# Designing a minibinder for a Bifidobacterium Raf-like protein

Target, a Raf-like protein from Bifidobacterium (possibly a single domain): MGKTVVGSISARFAELRRKLGVMQEFLVQCGGIGEDHRFFTEFTGRGDDISPSFHLLSIPEGTETLAIVLRDESHPIFGSMTHWLIWNLPVDPDIAANIAKGTRSGRGNARQGVAYGWHRYRGPKPPKGTTHRYVFTVYAVNGELDLGGMTTLRRLRKAMRGKVLGIGRVEGLFE

Starting binder, 66 residues: MPAYVEMLAGVSKEEGIRRLEEMAARTRDPRLREGIEKVIEYLRKNPELGSVQAIVIMDHVLDQLD

Here is the predicted structure of the unmutated complex.
Amino acid sequence: MGKTVVGSISARFAELRRKLGVMQEFLVQCGGIGEDHRFFTEFTGRGDDISPSFHLLSIPEGTETLAIVLRDESHPIFGSMTHWLIWNLPVDPDIAANIAKGTRSGRGNARQGVAYGWHRYRGPKPPKGTTHRYVFTVYAVNGELDLGGMTTLRRLRKAMRGKVLGIGRVEGLFE
Amino acid sequence: MPAYVEMLAGVSKEEGIRRLEEMAARTRDPRLREGIEKVIEYLRKNPELGSVQAIVIMDHVLDQLD
């Protein structure tokens, strides 16, 4: 459930934590977002538009795969927009930048689904003169997900039900 | 819904919009119709977008109605 969107800390998935012991929060550091909480241009549609690196702290015991979702949470018409879906990443506290395009990412068994840029990371590129808020959510999953490349966010969430051991969030702004 | 993914996957933007218009005309849920019409308008106003983004946006529209 909900989290405060200001800053990278979300103490607020209070509704999910009410289920106690089902899901842990872990810390996500993103190499593409600076101390001022803004994306570096390299990781945006105004630059190279490559996926950033991540460093994960306190990944729950029992985690077998990782998933990452990027969403624009400031879309003026639809409220939010899914920019990236990847799952079945090997569990590792360090996820290197620049994940390859395509349904198969070249990172173990990881696959990329249907998002704004198709089967790839597509970073921020809000309309000129606007600032949008983008949120990475990293899921620690207790097994592999049997999903193909035509997977949307709704299908990914359904497949993860009952399998998520923890989540971590980090947000950035871009204008 | 696999139906809207199948409907829009691999088609041109023009064909995707046509199929969305048919879906909007056939639906009895006014909230869904309004959502589809917003998708169509957004696609028309943004030349770089195609049927891929239609799938993503439709997924979000349907999620909001659930």

The target site combines a largely hydrophobic loop surface (I77, F78, V114, A115, Y116, W118) with a polar, positively charged patch (R71, T152, R154, R155, R157). The binder meets it mainly through helices 3 and 4.

All structures and outcomes here are a structural model's predictions, unverified by experiment. Each round makes substitutions in the template, the best binder so far, and is compared with it.

## Round 1: A9L, V52A, D66S

What do a larger loop residue and two smaller side chains do? By the model, this variant is less likely to bind. Binder L9 gains packing on target M150, and A52 still touches W118, but S66 cannot keep aspartate's salt bridge to R154. Helix 4 also loses contact with target V114 and a hydrogen bond to Y116, so the losses may outweigh the gain.

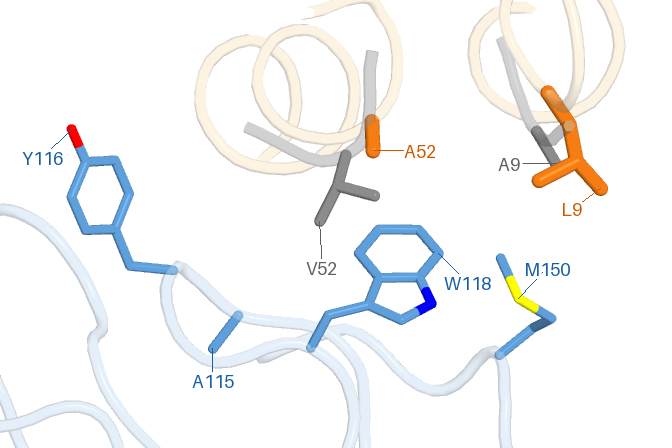
V52A and A9L near target W118 and M150, with old side chains gray, new ones orange and target residues blue. Dashes in these pictures mark polar contacts in a single prediction; a bond that most other predictions lack is treated as absent in the text.

## Round 2: Y42N, V56L, I57P

How do these substitutions in helices 3 and 4 fare? Binding becomes far less likely, and the model cannot place the binder reliably. In the template, Y42 and I57 both lie against target F78, while V56 meets V114 and A115. Asparagine removes an aromatic surface and proline interrupts helical hydrogen bonding; either could be responsible.

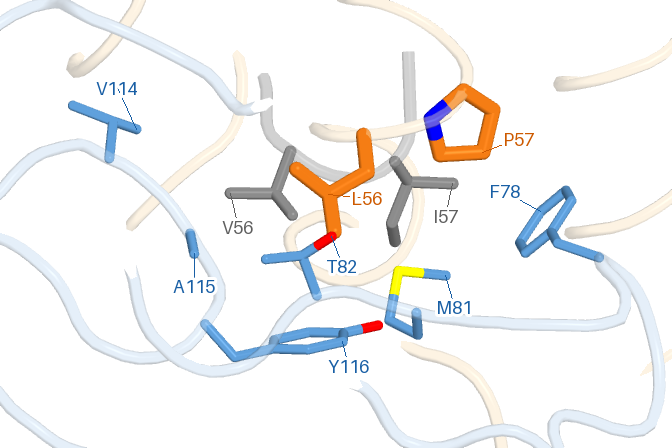
V56L and I57P beside target F78, M81, V114 and A115.

## Round 3: Q53L, I57M, D63E

What follows from this trio in helix 4? The model judges it less likely to bind. Binder M57 keeps the packing on target F78 and M81, and the longer E63 reaches R71 as well as R157. L53 still lies against target Y116 but cannot hydrogen-bond to its backbone, a possible cost.

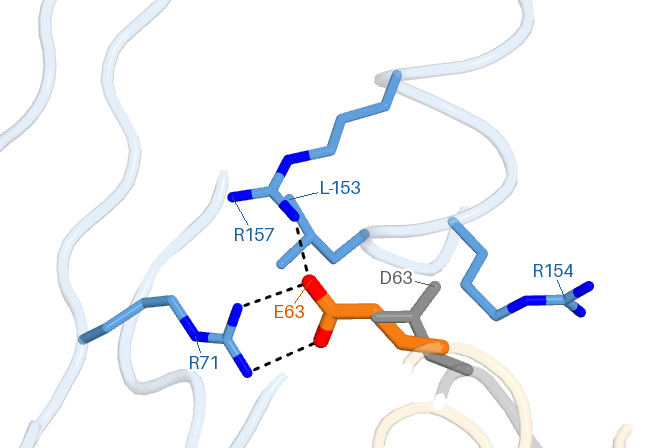
D63E among target R71, R154 and R157.

## Round 4: V5F, K38V, D66W

How does a more hydrophobic set perform? It is much less likely to bind, by the model, and has no dependable pose. Binder V5 only grazes target M150 and T152 in the template, whereas K38 rests on F78 and D66 pairs with R154. Shortening the lysine and removing the acid plausibly sacrifice both interactions.

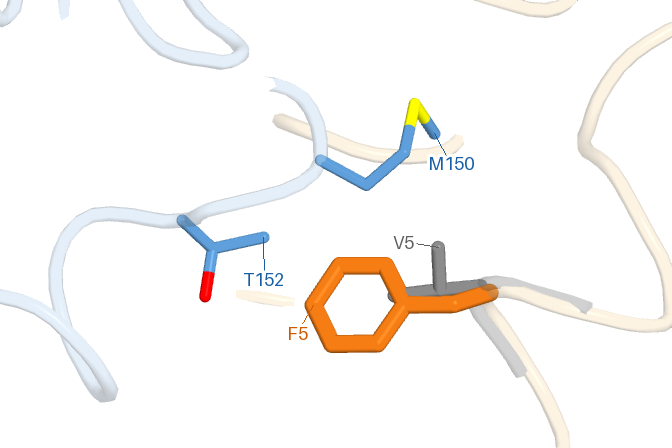
V5F near target M150 and T152, with the variant laid onto the template's pose.

## Round 5: V39I, Y42F, Q53M

Do these modest changes in shape matter? The predicted chance of binding falls. Binder I39 and F42 still contact target F78, and M53 contacts Y116. However, F42 lacks the hydroxyl that bonds to target H75, and M53 loses the bond to Y116's backbone. Packing alone may not replace these polar links.

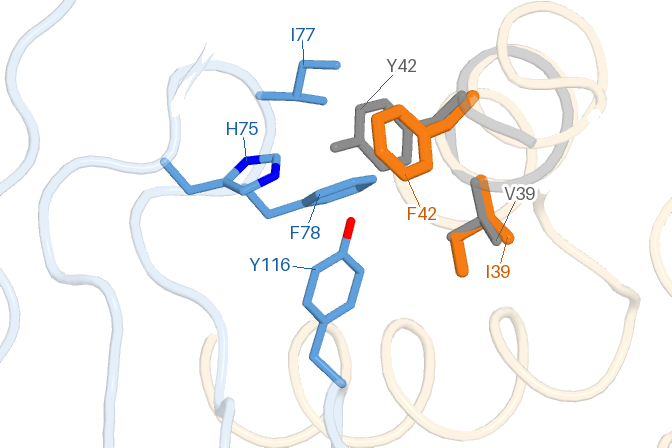
Y42F and V39I beside target H75, I77 and F78.

## Round 6: V52P, V61L, D63N

What happens with substitutions spread along helix 4? The model finds binding far less likely and settles on no clear arrangement. The template's V52 touches target W118, V61 touches F78, and D63 pairs with R157. Neutral asparagine cannot form that salt bridge, while proline or the larger leucine may disturb the helix's fit.

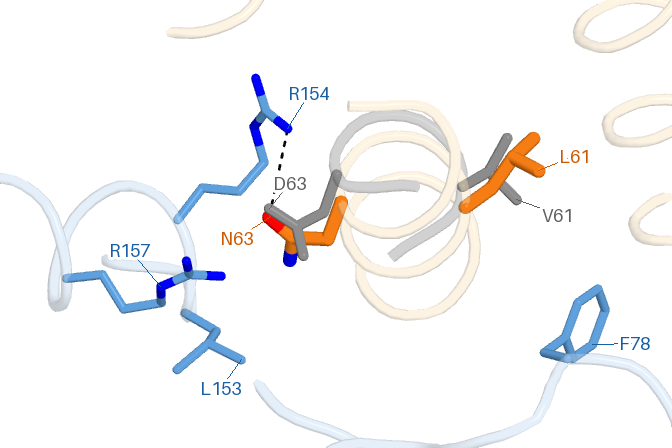
D63N and V61L near target R157, R154 and F78.

## Round 7: V39L, V52A, D59Q

Where does this combination lead? To a design much less likely to bind, by the model, with its position uncertain. Besides altering contacts with target F78 and W118, it replaces binder D59, which hydrogen-bonds to T152 and the backbone of R154. A short carboxylate suits the start of that target helix, and glutamine may fit poorly.

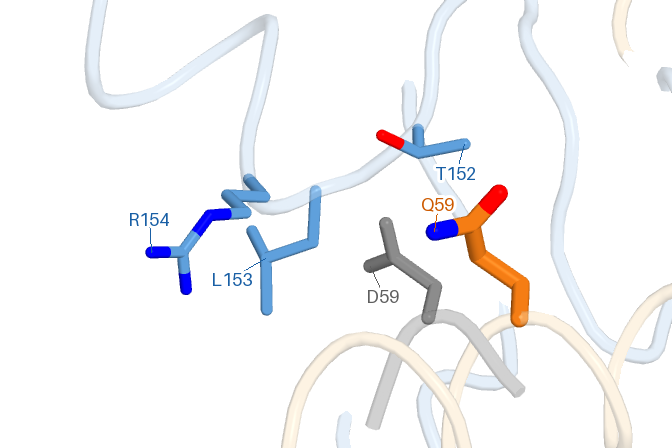
D59Q beside target T152, L153 and R154.

## Round 8: D59W, H60L

What if two polar neighbors turn hydrophobic? Predicted binding becomes far less likely, and no trustworthy pose emerges. Binder H60 normally hydrogen-bonds to target R71, S80 and the backbone of F78. Leucine cannot do that, nor can tryptophan mimic D59's carboxylate, though their separate costs are unknown.

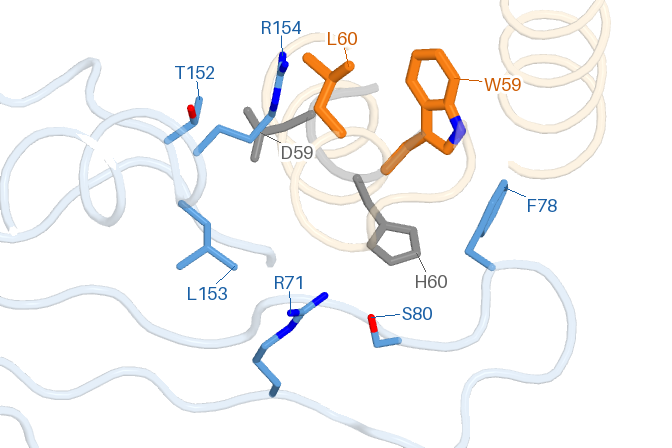
H60L and D59W near target R71, S80, T152 and R154, with the variant laid onto the template's pose.

## Round 9: V52L, H60Y, L62E

How does the binder respond to this set? Its chance of binding drops sharply in the model. Binder L52 keeps contact with target W118. Y60 retains the bond to F78's backbone but not those to R71 and S80. Despite its complementary charge, E62 hardly reaches target R154, where leucine lay, and binder D63 loses its salt bridge to R157.

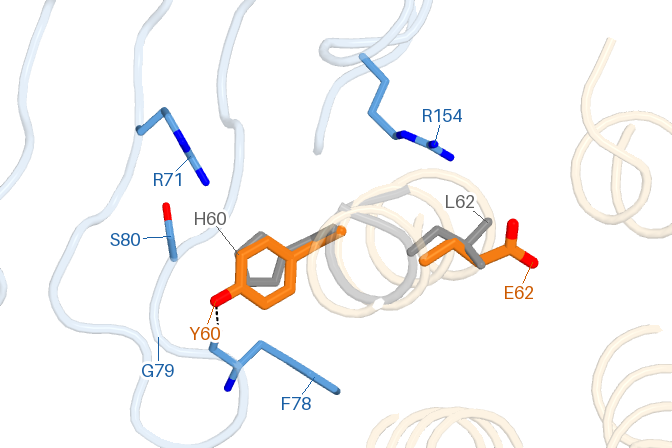
H60Y and L62E near target R71, F78, S80 and R154.

## Round 10: M23L, V39I, V52R

What comes of substitutions in three different helices? This design is more likely to bind, by the model, and becomes the template. Binder L23 stays off the interface, I39 contacts target F78, and R52 contacts W118. Arginine can lie favorably against an aromatic ring, but the contact partners are unchanged and do not explain the gain.

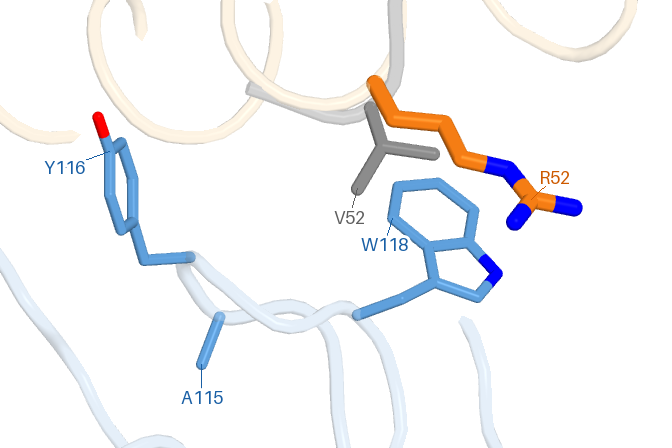
V52R beside target A115, Y116 and W118.

## Round 11: K13L, H60D

How does an acid at 60 fare alongside a leucine in helix 2? The model rates the pair far less likely to bind. Binder D60 forms a salt bridge with target R71 and hydrogen-bonds to T82, but leaves F78 and S80. The binder also loses Y42's bond to H75 and V56's contact with V114. Position 13 makes no lasting target contact with either side chain.

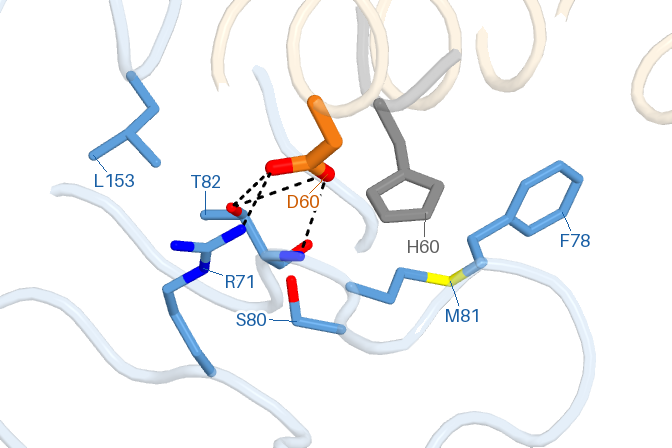
H60D among target R71, F78, S80, M81 and T82.

## Round 12: A3D, H60D

And with a second acid near the N-terminus instead? Binding is now more likely, by the model, and both substitutions enter the template. Binder D3, unlike alanine, pairs with target R155. D60 engages R71, S80 and T82, while binder D63 also reaches R71 and Q64 bonds to S80. Q53 loses its bond to target Y116, so that bond is evidently dispensable. The contrast with round 11 suggests that A3D helps, K13L hurts, or both.

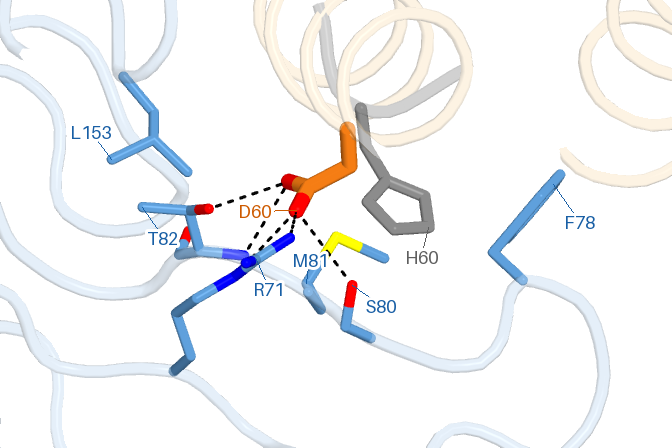
H60D with target R71, S80, M81 and T82.

## Round 13: L23M, D60T, L62A

What does restoring M23 while changing 60 and 62 achieve? The model again finds binding more likely, and all three substitutions carry forward. Binder T60 only brushes target R71, F78 and S80, giving up aspartate's polar network. A62 still touches target R154, and binder Y4 gains a hydrogen bond to it. Alanine may leave room for that bond, but no substitution is tested alone.

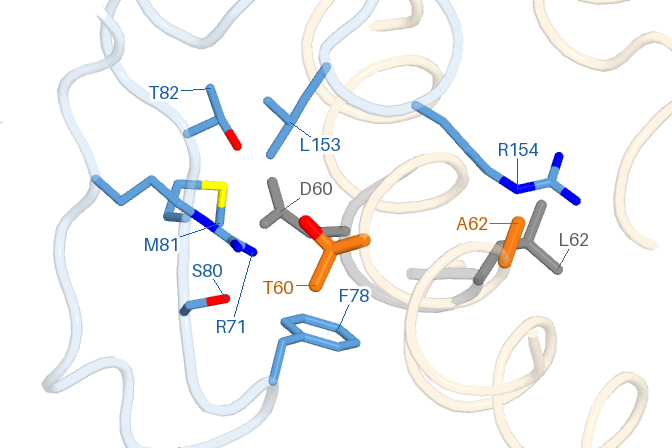
D60T and L62A near target R71, S80, T82 and R154.

## Round 14: D59V, A62V

What do two valines do in helix 4? They leave the binder less likely to bind, by the model. The pose shifts: binder V59 meets target W118 in place of aspartate's bonds to T152 and the backbone of L153 and R154. V62 leaves R154, and binder Y4, V5 and K38 lose contacts too. D59 thus appears to help position the binder.

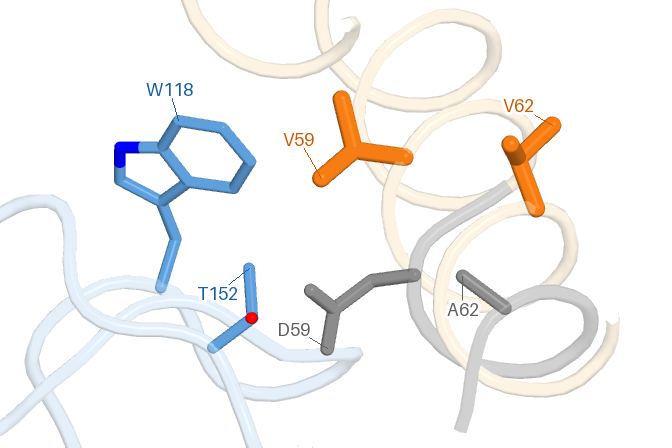
D59V and A62V with target W118 and T152, the template laid onto the new pose.

## Round 15: I39W, T60L, Q64W

How do bulkier side chains around the target's F78 loop perform? By the model, binding is much less likely. Binder W39 contacts F78 and L60 contacts M81, but W64 loses glutamine's bond to F78's backbone. Binder Y4 and Y42 also lose hydrogen bonds, and K38 leaves F78, which suggests crowding.

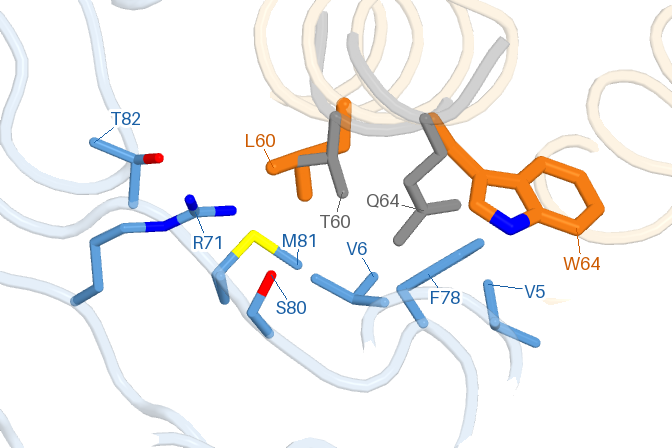
T60L and Q64W near target R71, F78, S80 and M81.

## The resulting design

The best design comes from round 13 and carries A3D, V39I, V52R, H60T and L62A. The model is confident in its interface and finds it far more likely to bind than the starting binder.

Final sequence: MPDYVEMLAGVSKEEGIRRLEEMAARTRDPRLREGIEKIIEYLRKNPELGSRQAIVIMDTVADQLD

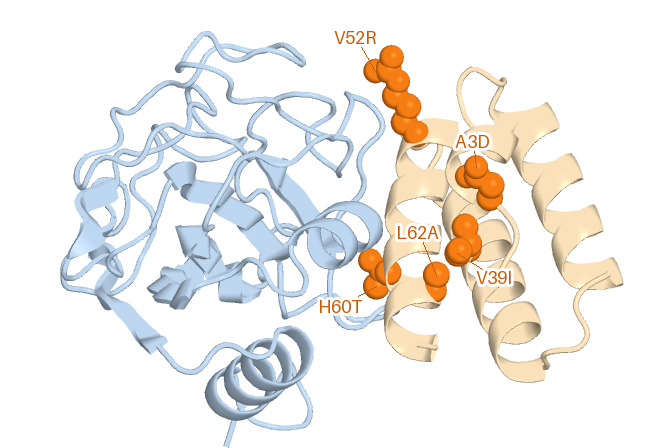
The final complex, with the target pale blue, the binder pale orange and side chains that differ from the start as orange spheres.

## What this target wants

The predictions favor surrounding target F78 with binder K38, I39, Y42, I57 and V61, keeping tyrosine's hydroxyl for H75 and Q64 for F78's backbone. Binder L49, R52, Q53, I55 and V56 cover target A115, Y116 and W118.

At the charged patch, they favor acids at binder 3, 63 and 66, facing target R155, R157 and R154, with Y4 also bonding to R154. Aspartate at 59 appears to be an anchor, since every variant replacing it fares worse. The best design has a small polar residue at 60 and a small nonpolar one at 62.

The predictions discourage proline in helix 4, leucine or tyrosine at 60, and trading polar contacts for hydrophobic bulk. Because substitutions always come in groups, each single-position preference remains an inference.